# Designing a Three-Dimensional Fit to GlxA: A Worked Example in Binder Mutations

## The target and its site

The target is GlxA, an HTH-type transcriptional regulator from Gammaproteobacteria; the helix-turn-helix (HTH) is a well-known DNA-binding motif. The sequence used may be one domain of the protein.

Target sequence: MSHFESVLKNTNLAHLDPSGRTVLSLPCRRVAFVLREHFSMMAFTAAMDTLVTANLMSATPLFQIEVVGEGAQVMSDLGIALPVTTQLADLEGQGLDVLLVCGGFRVRLECAPLLRSRLRQADQQGALLGGLWNGAYFLAEAGLLNDHDCAFHPDGRAMMSELFAQVRVSRQAHVLDRRRMTCAGASSALDMMLGLLEHSGGEGLRRAVEQMLACDRARVLSQVPAAAPDIDPSLPRGVRLALELMHANIEDPIGIDEIAVHAGLSRRHLERLFRRHVQATPPRYYLELRLTHARQLLQHTSKSLTEVAVASGFVSFPHFYRRFRELFSIAPRQFRARSQGWAARHESAVH

The binder is a minibinder of 89 residues, and its helices 3 and 4 face the target.

Starting binder sequence: SMTLEELVEEAKRTMDLSPETIRYMERAYRMIERHPRRLRRLKEQLMEDIRFLIEEYRAGDAEERIQLALALNEIARDTVKAARRVLAQ

In silico complex, binder last:
Amino acid sequence: MSHFESVLKNTNLAHLDPSGRTVLSLPCRRVAFVLREHFSMMAFTAAMDTLVTANLMSATPLFQIEVVGEGAQVMSDLGIALPVTTQLADLEGQGLDVLLVCGGFRVRLECAPLLRSRLRQADQQGALLGGLWNGAYFLAEAGLLNDHDCAFHPDGRAMMSELFAQVRVSRQAHVLDRRRMTCAGASSALDMMLGLLEHSGGEGLRRAVEQMLACDRARVLSQVPAAAPDIDPSLPRGVRLALELMHANIEDPIGIDEIAVHAGLSRRHLERLFRRHVQATPPRYYLELRLTHARQLLQHTSKSLTEVAVASGFVSFPHFYRRFRELFSIAPRQFRARSQGWAARHESAVH
Amino acid sequence: SMTLEELVEEAKRTMDLSPETIRYMERAYRMIERHPRRLRRLKEQLMEDIRFLIEEYRAGDAEERIQLALALNEIARDTVKAARRVLAQ
Repeated sequence: MSHFESVLKNTNLAHLDPSGRTVLSLPCRRVAFVLREHFSMMAFTAAMDTLVTANLMSATPLFQIEVVGEGAQVMSDLGIALPVTTQLADLEGQGLDVLLVCGGFRVRLECAPLLRSRLRQADQQGALLGGLWNGAYFLAEAGLLNDHDCAFHPDGRAMMSELFAQVRVSRQAHVLDRRRMTCAGASSALDMMLGLLEHSGGEGLRRAVEQMLACDRARVLSQVPAAAPDIDPSLPRGVRLALELMHANIEDPIGIDEIAVHAGLSRRHLERLFRRHVQATPPRYYLELRLTHARQLLQHTSKSLTEVAVASGFVSFPHFYRRFRELFSIAPRQFRARSQGWAARHESAVH
Repeated sequence: SMTLEELVEEAKRTMDLSPETIRYMERAYRMIERHPRRLRRLKEQLMEDIRFLIEEYRAGDAEERIQLALALNEIARDTVKAARRVLAQ
């Protein structure tokens, strides 16, 4: 399969290394989330969704995720119960790469001998241990945070310092310190897990997942309305107009000569400006844009593969299939099946 | 070089297709055979798609093969629907 160089500055493809060798050689890592009664759904889902998104963006699964608890299900802080895939008593420490304890505002910070045992066992086997919100309490109580920096929810930092003199309680939102990772709350759980992705799969994977899950974070904080969404206002006017036209004409693509005319440029001038400011040719950029649209349709709709191809400006299914696979290193139907099959594959265990 | 009939038979031999997929492909083939001029574009599209899917199936792993067979199901069903629309005009 010939590789197709990304022209979206690799924001969608960084985890899929153009050579393909890094992704193909990465081992699947086992990650277990221990849910405490009244765990923060927001923190847990931000953390889990980071790993699920990484799997969806990879040619092979990078993470096998276990939802661990006591009993058939665990009640969240939202009053929505989640089925457990693995009983805490049955959690095998051997081969476990990451074990995270999911705390929350209403989680009781009490003696948990079984959890302590499993945390110590996982540590002995070399696992990366962590806690969300106040989940780090259970690591500290097990003696597993001595001489480590630890993030913790601000409401409990004084308590942690008083109870565990050998733990360095940090004011940072999240901390990765050797084989320990902790975060203070729900929003920092995403950032902590992006750090895990960088540690496990490199900067490219981290950036790709961050772009997918947190693309609007700065926009929300700035409250600056965009004149044209996601188009850099510092680009020359002709380039901005060309990009706007491409974004508005995905199903019925406009020829590059016509785009140039509408942007007030010659074809050669448009190509020069794209090379300089976009670092891609106009046809290549437009193709990637249409394929990215197709991927969103596969993920978010029930349209057939032929309907997705047509909606993305393709008149040939083989052409669509090849270009999609070249860009994303996964076939279109396989991509859709993985997003749906994750829930089905784990349904019996997440009861 | 292969006719639509030959491509349909090759897909049936190669791709481990469900009975439902086979029924839709054969229906599409028979509609096209009965109305070759009116359905010429659909014939060409279907032939191109089947040829492509056979090639990808042979090169694919087990997961890809399952998804390619399901893709052919979708394509065959869509072709029957498109043929019905053309013939109703």

Every structure and every binding outcome below was computed by a prediction model; none was measured in an assay.

The site on the target combines two kinds of chemistry. Target residues F317, P318 and Y321 offer an apolar, partly aromatic surface. Around them stand the target arginines R322, R325, R333 and R338, with polar groups at S304, T306 and Q334.

In the starting model, binder residue F52 on helix 3 lay against F317, P318, Y321 and R322. Binder glutamates answered the arginines: E56 and E64 formed salt bridges with R325, E63 with R338, and E74 with R333. E74 also hydrogen-bonded to the backbone of L305, and D78 to S304 and T306. Each variant below changed the running best, which at first was this starting design.

## Q67D

Q67 sat on binder helix 4, where it hydrogen-bonded to target R333 and rested on R333 and Q334. The mutation Q67D put a shorter, negatively charged side chain there.

For Q67D, binding was predicted to go down, and the running best was unchanged. The model no longer placed the binder confidently, so no new contacts can be described. A negative charge near an arginine sounds attractive, but aspartate is shorter than glutamine and may have covered less of this surface.

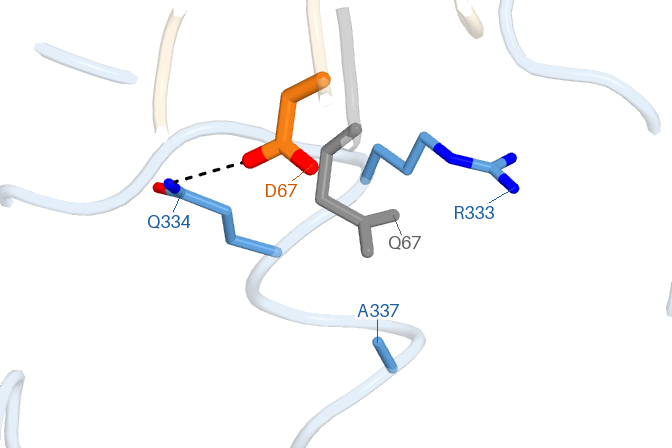
Q67D on the binder, with target residues R333, Q334 and A337; the old side chain is gray, the new one orange and the target's residues blue. The close-ups each come from a single predicted structure, whose polar contacts are dashed; the text goes by what most predictions agree on, which may be fewer bonds.

## F52Y and E64N

This variant carried two mutations. F52Y, on helix 3, added a hydroxyl group to the ring that touched F317, P318, Y321 and R322. E64N, on helix 4, replaced the glutamate that formed a salt bridge with R325.

The predicted binding verdict was unfavorable, and the running best stayed as it was. Neither new side chain had a reliable position in the model. The added polarity at 52 and the lost charge at 64 could each have hurt, and this variant cannot separate them.

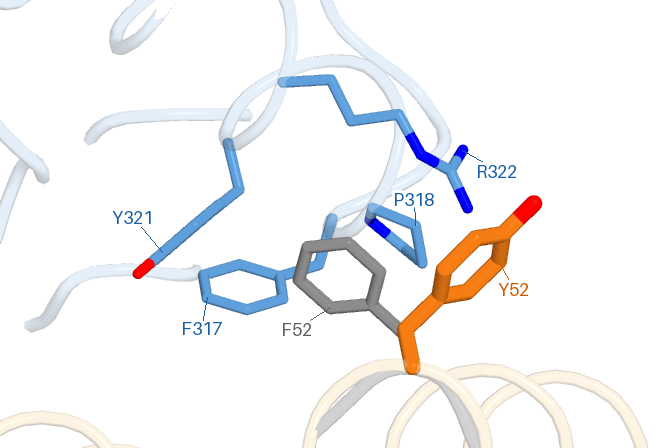
F52Y laid onto the earlier design's pose, with target residues F317, P318, Y321 and R322.

## D49V and Q67L

D49, on helix 3, only grazed target F317 and P318. D49V made it apolar. On helix 4, Q67L replaced the glutamine that hydrogen-bonded to R333 and lay over R333 and Q334.

In a word, predicted binding was worse, and neither mutation was kept. The model again gave no dependable interface. Leucine cannot make the hydrogen bond that glutamine made, which may have contributed, but the two mutations were not tested apart.

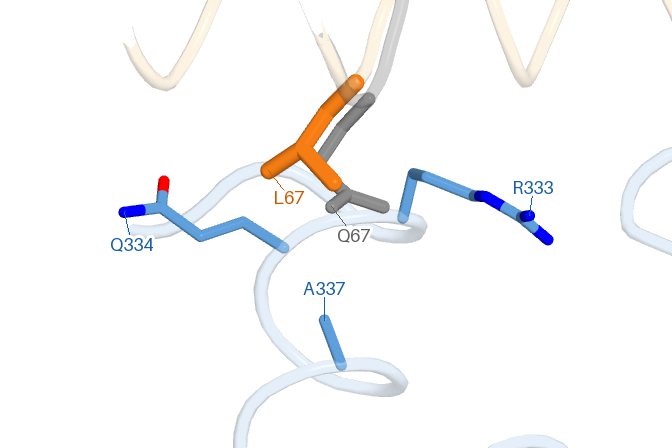
Q67L on the binder, with target residues R333, Q334 and A337.

## A71V

A71, on helix 4, made only slight contact with target L305 and R333. A71V enlarged this small apolar side chain.

A71V was predicted to make binding stronger, and it became part of the running best. V71 now lay against F317 and R333. Two other contacts dropped out: F52 with F317, and E74 with S304. As the only mutation, A71V can be credited with the gain; the likely reason is that valine offers more apolar surface to F317 than alanine does.

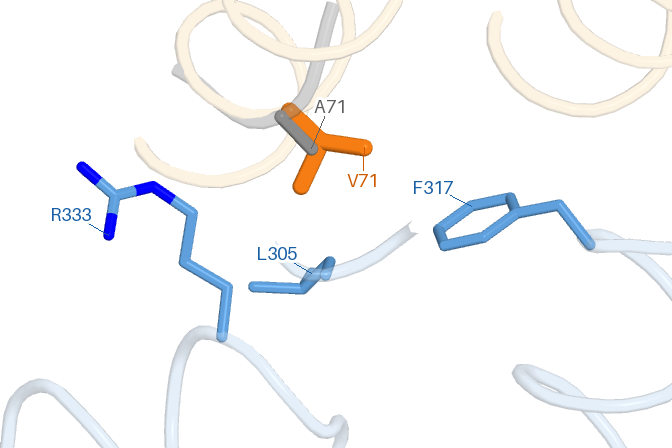
A71V on the binder, with target residues L305, F317 and R333.

## F52Y and E74R

F52Y returned, now on the background containing V71, where F52 touched P318, Y321 and R322. It came with E74R on helix 4. The side chain of E74 hydrogen-bonded to the backbone of target L305, and the mutation reversed its charge.

The sequence containing F52Y and E74R was predicted to bind the target much more loosely, so the running best did not change. No confident interface was left to inspect. Placing a positive charge in an arginine-rich region probably caused repulsion, although F52Y may have shared in the loss.

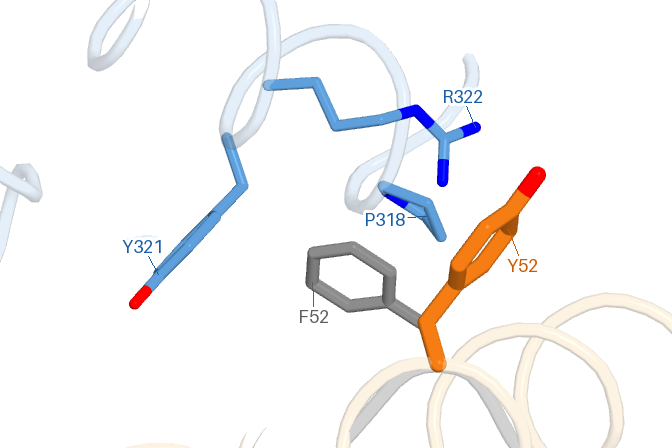
F52Y laid onto the earlier design's pose, with target residues P318, Y321 and R322.

## D49N and Q67L

Q67L also returned, this time with D49N. D49 still only brushed F317 and P318, while Q67 rested on R333 and Q334. D49N kept a similar size but removed the negative charge.

With D49N and Q67L, binding was predicted to go up, and both joined A71V in the running best. N49 now lay against F317, L67 kept its contact with R333 and Q334, and E74 regained S304. Losing a charge beside an aromatic ring may have helped. The credit belongs to the pair, however, and Q67L had earlier fared worse with a different partner and without V71.

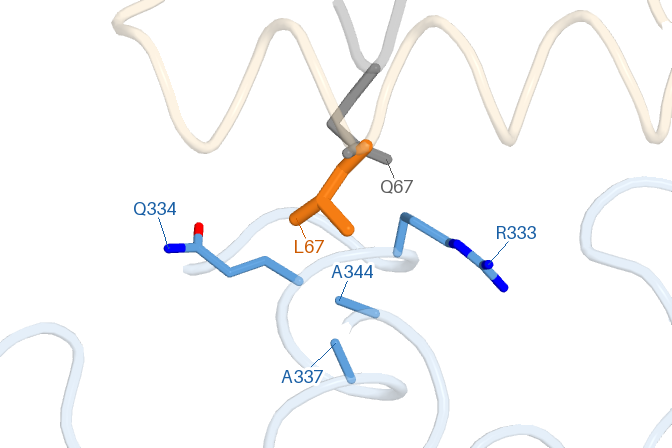
Q67L on the binder, with target residues R333, Q334, A337 and A344.

## E63A and V71A

E63, on helix 4, made only marginal contact with target Q334 in this model. E63A removed its charge and most of its side chain. V71A restored the original alanine at a position where valine touched L305, F317 and R333.

The predicted verdict on this pair was strongly unfavorable, and the running best was retained. The interface was no longer confidently modelled. The loss of apolar surface at 71 fits the earlier gain from A71V, but E63A could also have contributed.

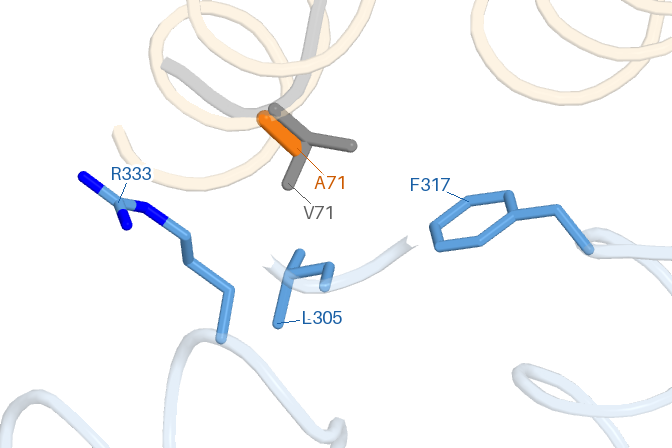
V71A on the binder, with target residues L305, F317 and R333.

## P19E and L70E

P19, on helix 2, had no steady contact with the target. L70, on helix 4, rested on R333. Both became glutamate.

Summed up in a word, the predicted binding was better, and P19E and L70E were carried forward. E70 formed a salt bridge with R333, while E19 still touched nothing steadily. Opposite charges meeting at R333 offer a natural explanation, though the contribution of P19E remains unknown.

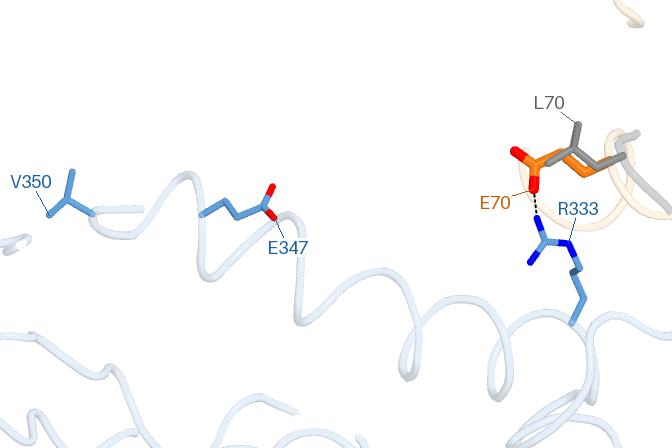
L70E on the binder, with target residues R333, E347 and V350.

## A28L and V71L

A28, on helix 2, lay away from the target. V71 touched L305, F317 and R333. Both mutations introduced the larger leucine.

Together, A28L and V71L were predicted to make binding weaker, and neither was kept. L71 reached Y321 as well as the three earlier residues, and E74 gained a salt bridge with R333. Yet N49 lost F317 and L68 lost Y321. The bulkier side chain at 71 may have disturbed its neighbors, but A28L was not tested separately.

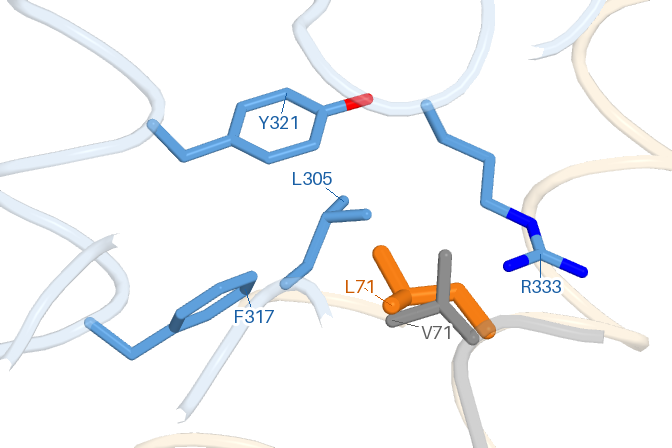
V71L on the binder, with target residues L305, F317, Y321 and R333.

## A83S

A83, on helix 4, had no steady contact with the target. A83S added a small hydroxyl group.

The sequence containing A83S was predicted to bind the target with essentially unchanged tightness, and the running best was left alone. S83 made no steady contact either, which is consistent with a position outside the interface.

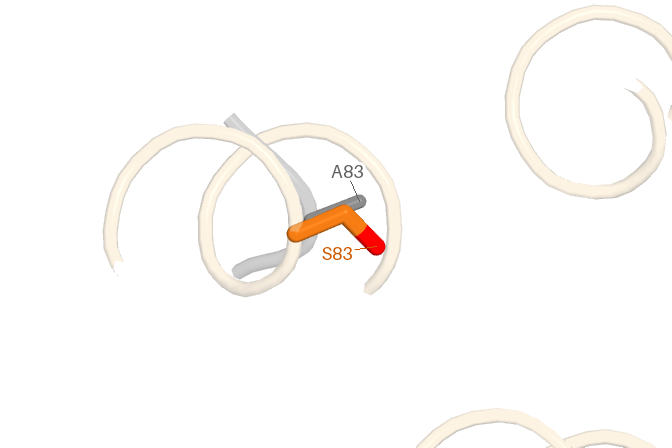
A83S on the binder, with no target residue close enough to be drawn.

## E74V

E74 touched target S304, and its side chain hydrogen-bonded to the backbone of L305. E74V substituted an apolar side chain with no charge.

For E74V, binding was predicted to go down sharply, and glutamate stayed in the running best. The model lost its confident placement. Here the mutation stood alone: valine cannot supply the hydrogen bond that glutamate made, which is the likeliest reason.

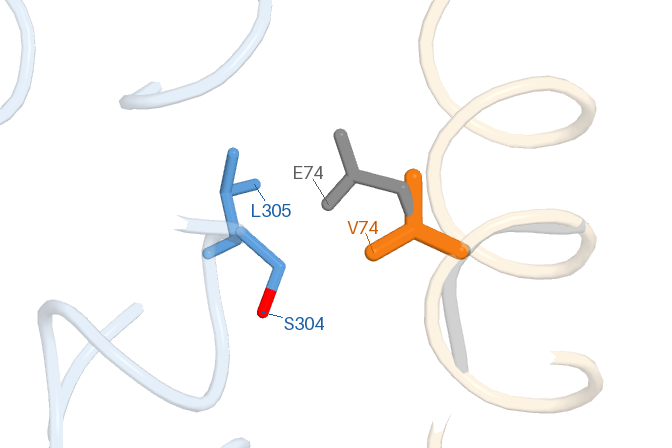
E74V laid onto the earlier design's pose, with target residues S304 and L305.

## F52L

F52 lay against target P318, Y321 and R322. F52L kept the position apolar but removed the aromatic ring.

The predicted verdict was strongly unfavorable, and F52 was retained. The binder took up a different pose, in which L52 touched R325 instead. This single mutation suggests that greasiness alone is not enough at 52, and that the broad, flat ring matters.

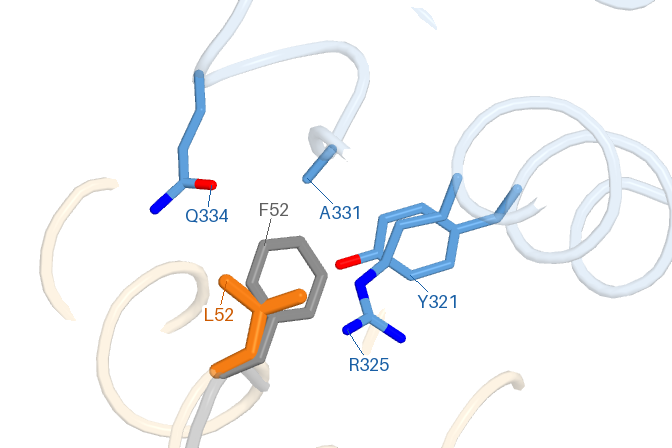
F52L in the new pose with the old binder laid onto it, and target residues Y321, R325, A331 and Q334.

## R51E and I75V

R51, on helix 3, made no steady target contact. I75, on helix 4, rested on T306 and F317. R51E reversed a charge, and I75V trimmed an apolar side chain slightly.

In a word, predicted binding was neutral, and the running best stood. V75 made only faint contact with T306, and E51 remained without a steady partner. The reduced contact at 75 might have suggested a loss; the contacts do not explain why none was predicted.

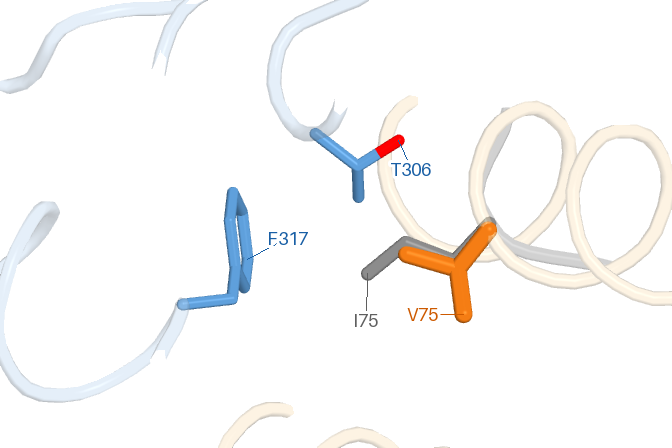
I75V on the binder, with target residues T306 and F317.

## V71I and E74I

V71 touched L305, F317 and R333, while E74 contacted S304 and hydrogen-bonded to the backbone of L305. Both became isoleucine.

V71I and E74I together were predicted to make binding much weaker, and neither was adopted. In a changed pose, I71 lay against F317, P318 and Y321, and I74 against L305, F317, Y321 and R333. Extra apolar contact evidently did not compensate. Losing the polar glutamate probably mattered, as with E74V, but V71I cannot be ruled out as a cause.

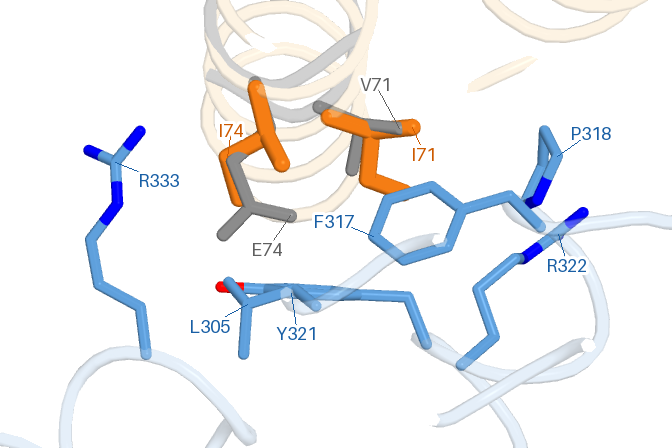
V71I and E74I in the new pose with the old binder laid onto it, and target residues L305, F317, P318, Y321, R322 and R333.

## N49D

N49 rested on target F317. N49D restored the original aspartate, reversing one of the mutations carried in the running best.

The sequence containing N49D was predicted to bind the target far more loosely, so asparagine was kept. No confident interface remained. Because nothing else changed, the result points to N49 itself: a full negative charge probably suits the surface of F317 less well than a neutral amide.

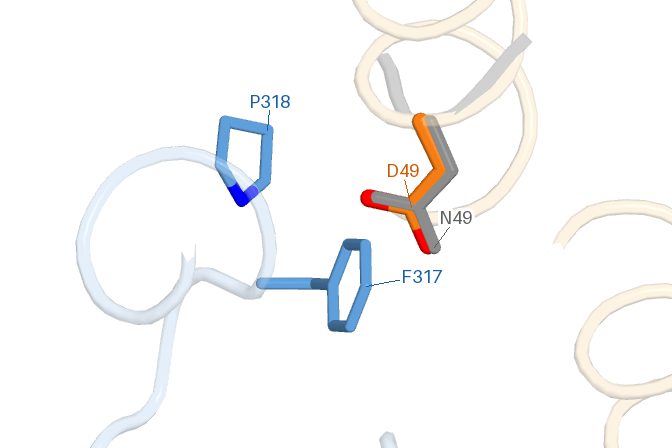
N49D on the binder, with target residues F317 and P318.

## The final design

The best design overall was the variant that added P19E and L70E to A71V, D49N and Q67L. Its binding was predicted to be far better than that of the starting design, with a confidently modelled interface.

Final binder sequence: SMTLEELVEEAKRTMDLSEETIRYMERAYRMIERHPRRLRRLKEQLMENIRFLIEEYRAGDAEERILLAEVLNEIARDTVKAARRVLAQ

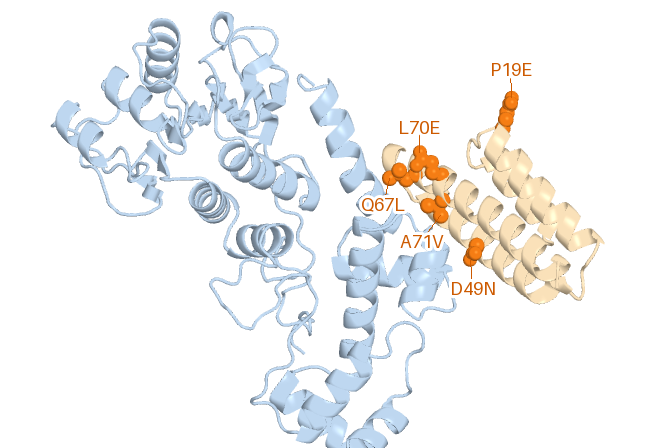
The whole final complex, with the target pale blue, the binder pale orange and the side chains that differ from the start shown as orange spheres.

## What this target wants from a binder

The predictions favor an apolar core with an acidic, polar surround. At 52 they favor phenylalanine: leucine alone was much worse, and tyrosine appeared only in losing pairs. At 71 they favor valine. It improved on alanine by itself, while leucine and isoleucine lost in company with other mutations, so the case against them is less certain.

Glutamate is strongly favored at 74, where it reaches the backbone of L305. Valine alone failed there, as did arginine and isoleucine in pairs. At 49, asparagine is favored beside F317 over aspartate in the final context; valine lost only as part of a pair, in an earlier background.

Position 67 is less settled. Aspartate lost in the starting design, while leucine appeared in one losing and one winning pair. Glutamate at 70 is promising opposite R333, though it arrived with P19E. E56 and E63 also pair with arginines in the final model, and D78 hydrogen-bonds to S304 and T306; E56 and D78 were never varied, and E63 only alongside V71A.

What the predictions advise against is trading E74 for an apolar or positive side chain, shrinking the ring at 52, or assuming that more apolar contact always helps. Position 83 tolerated serine, and I75V was tolerated together with R51E. These are computed preferences, and whether any of these designs really binds remains unknown.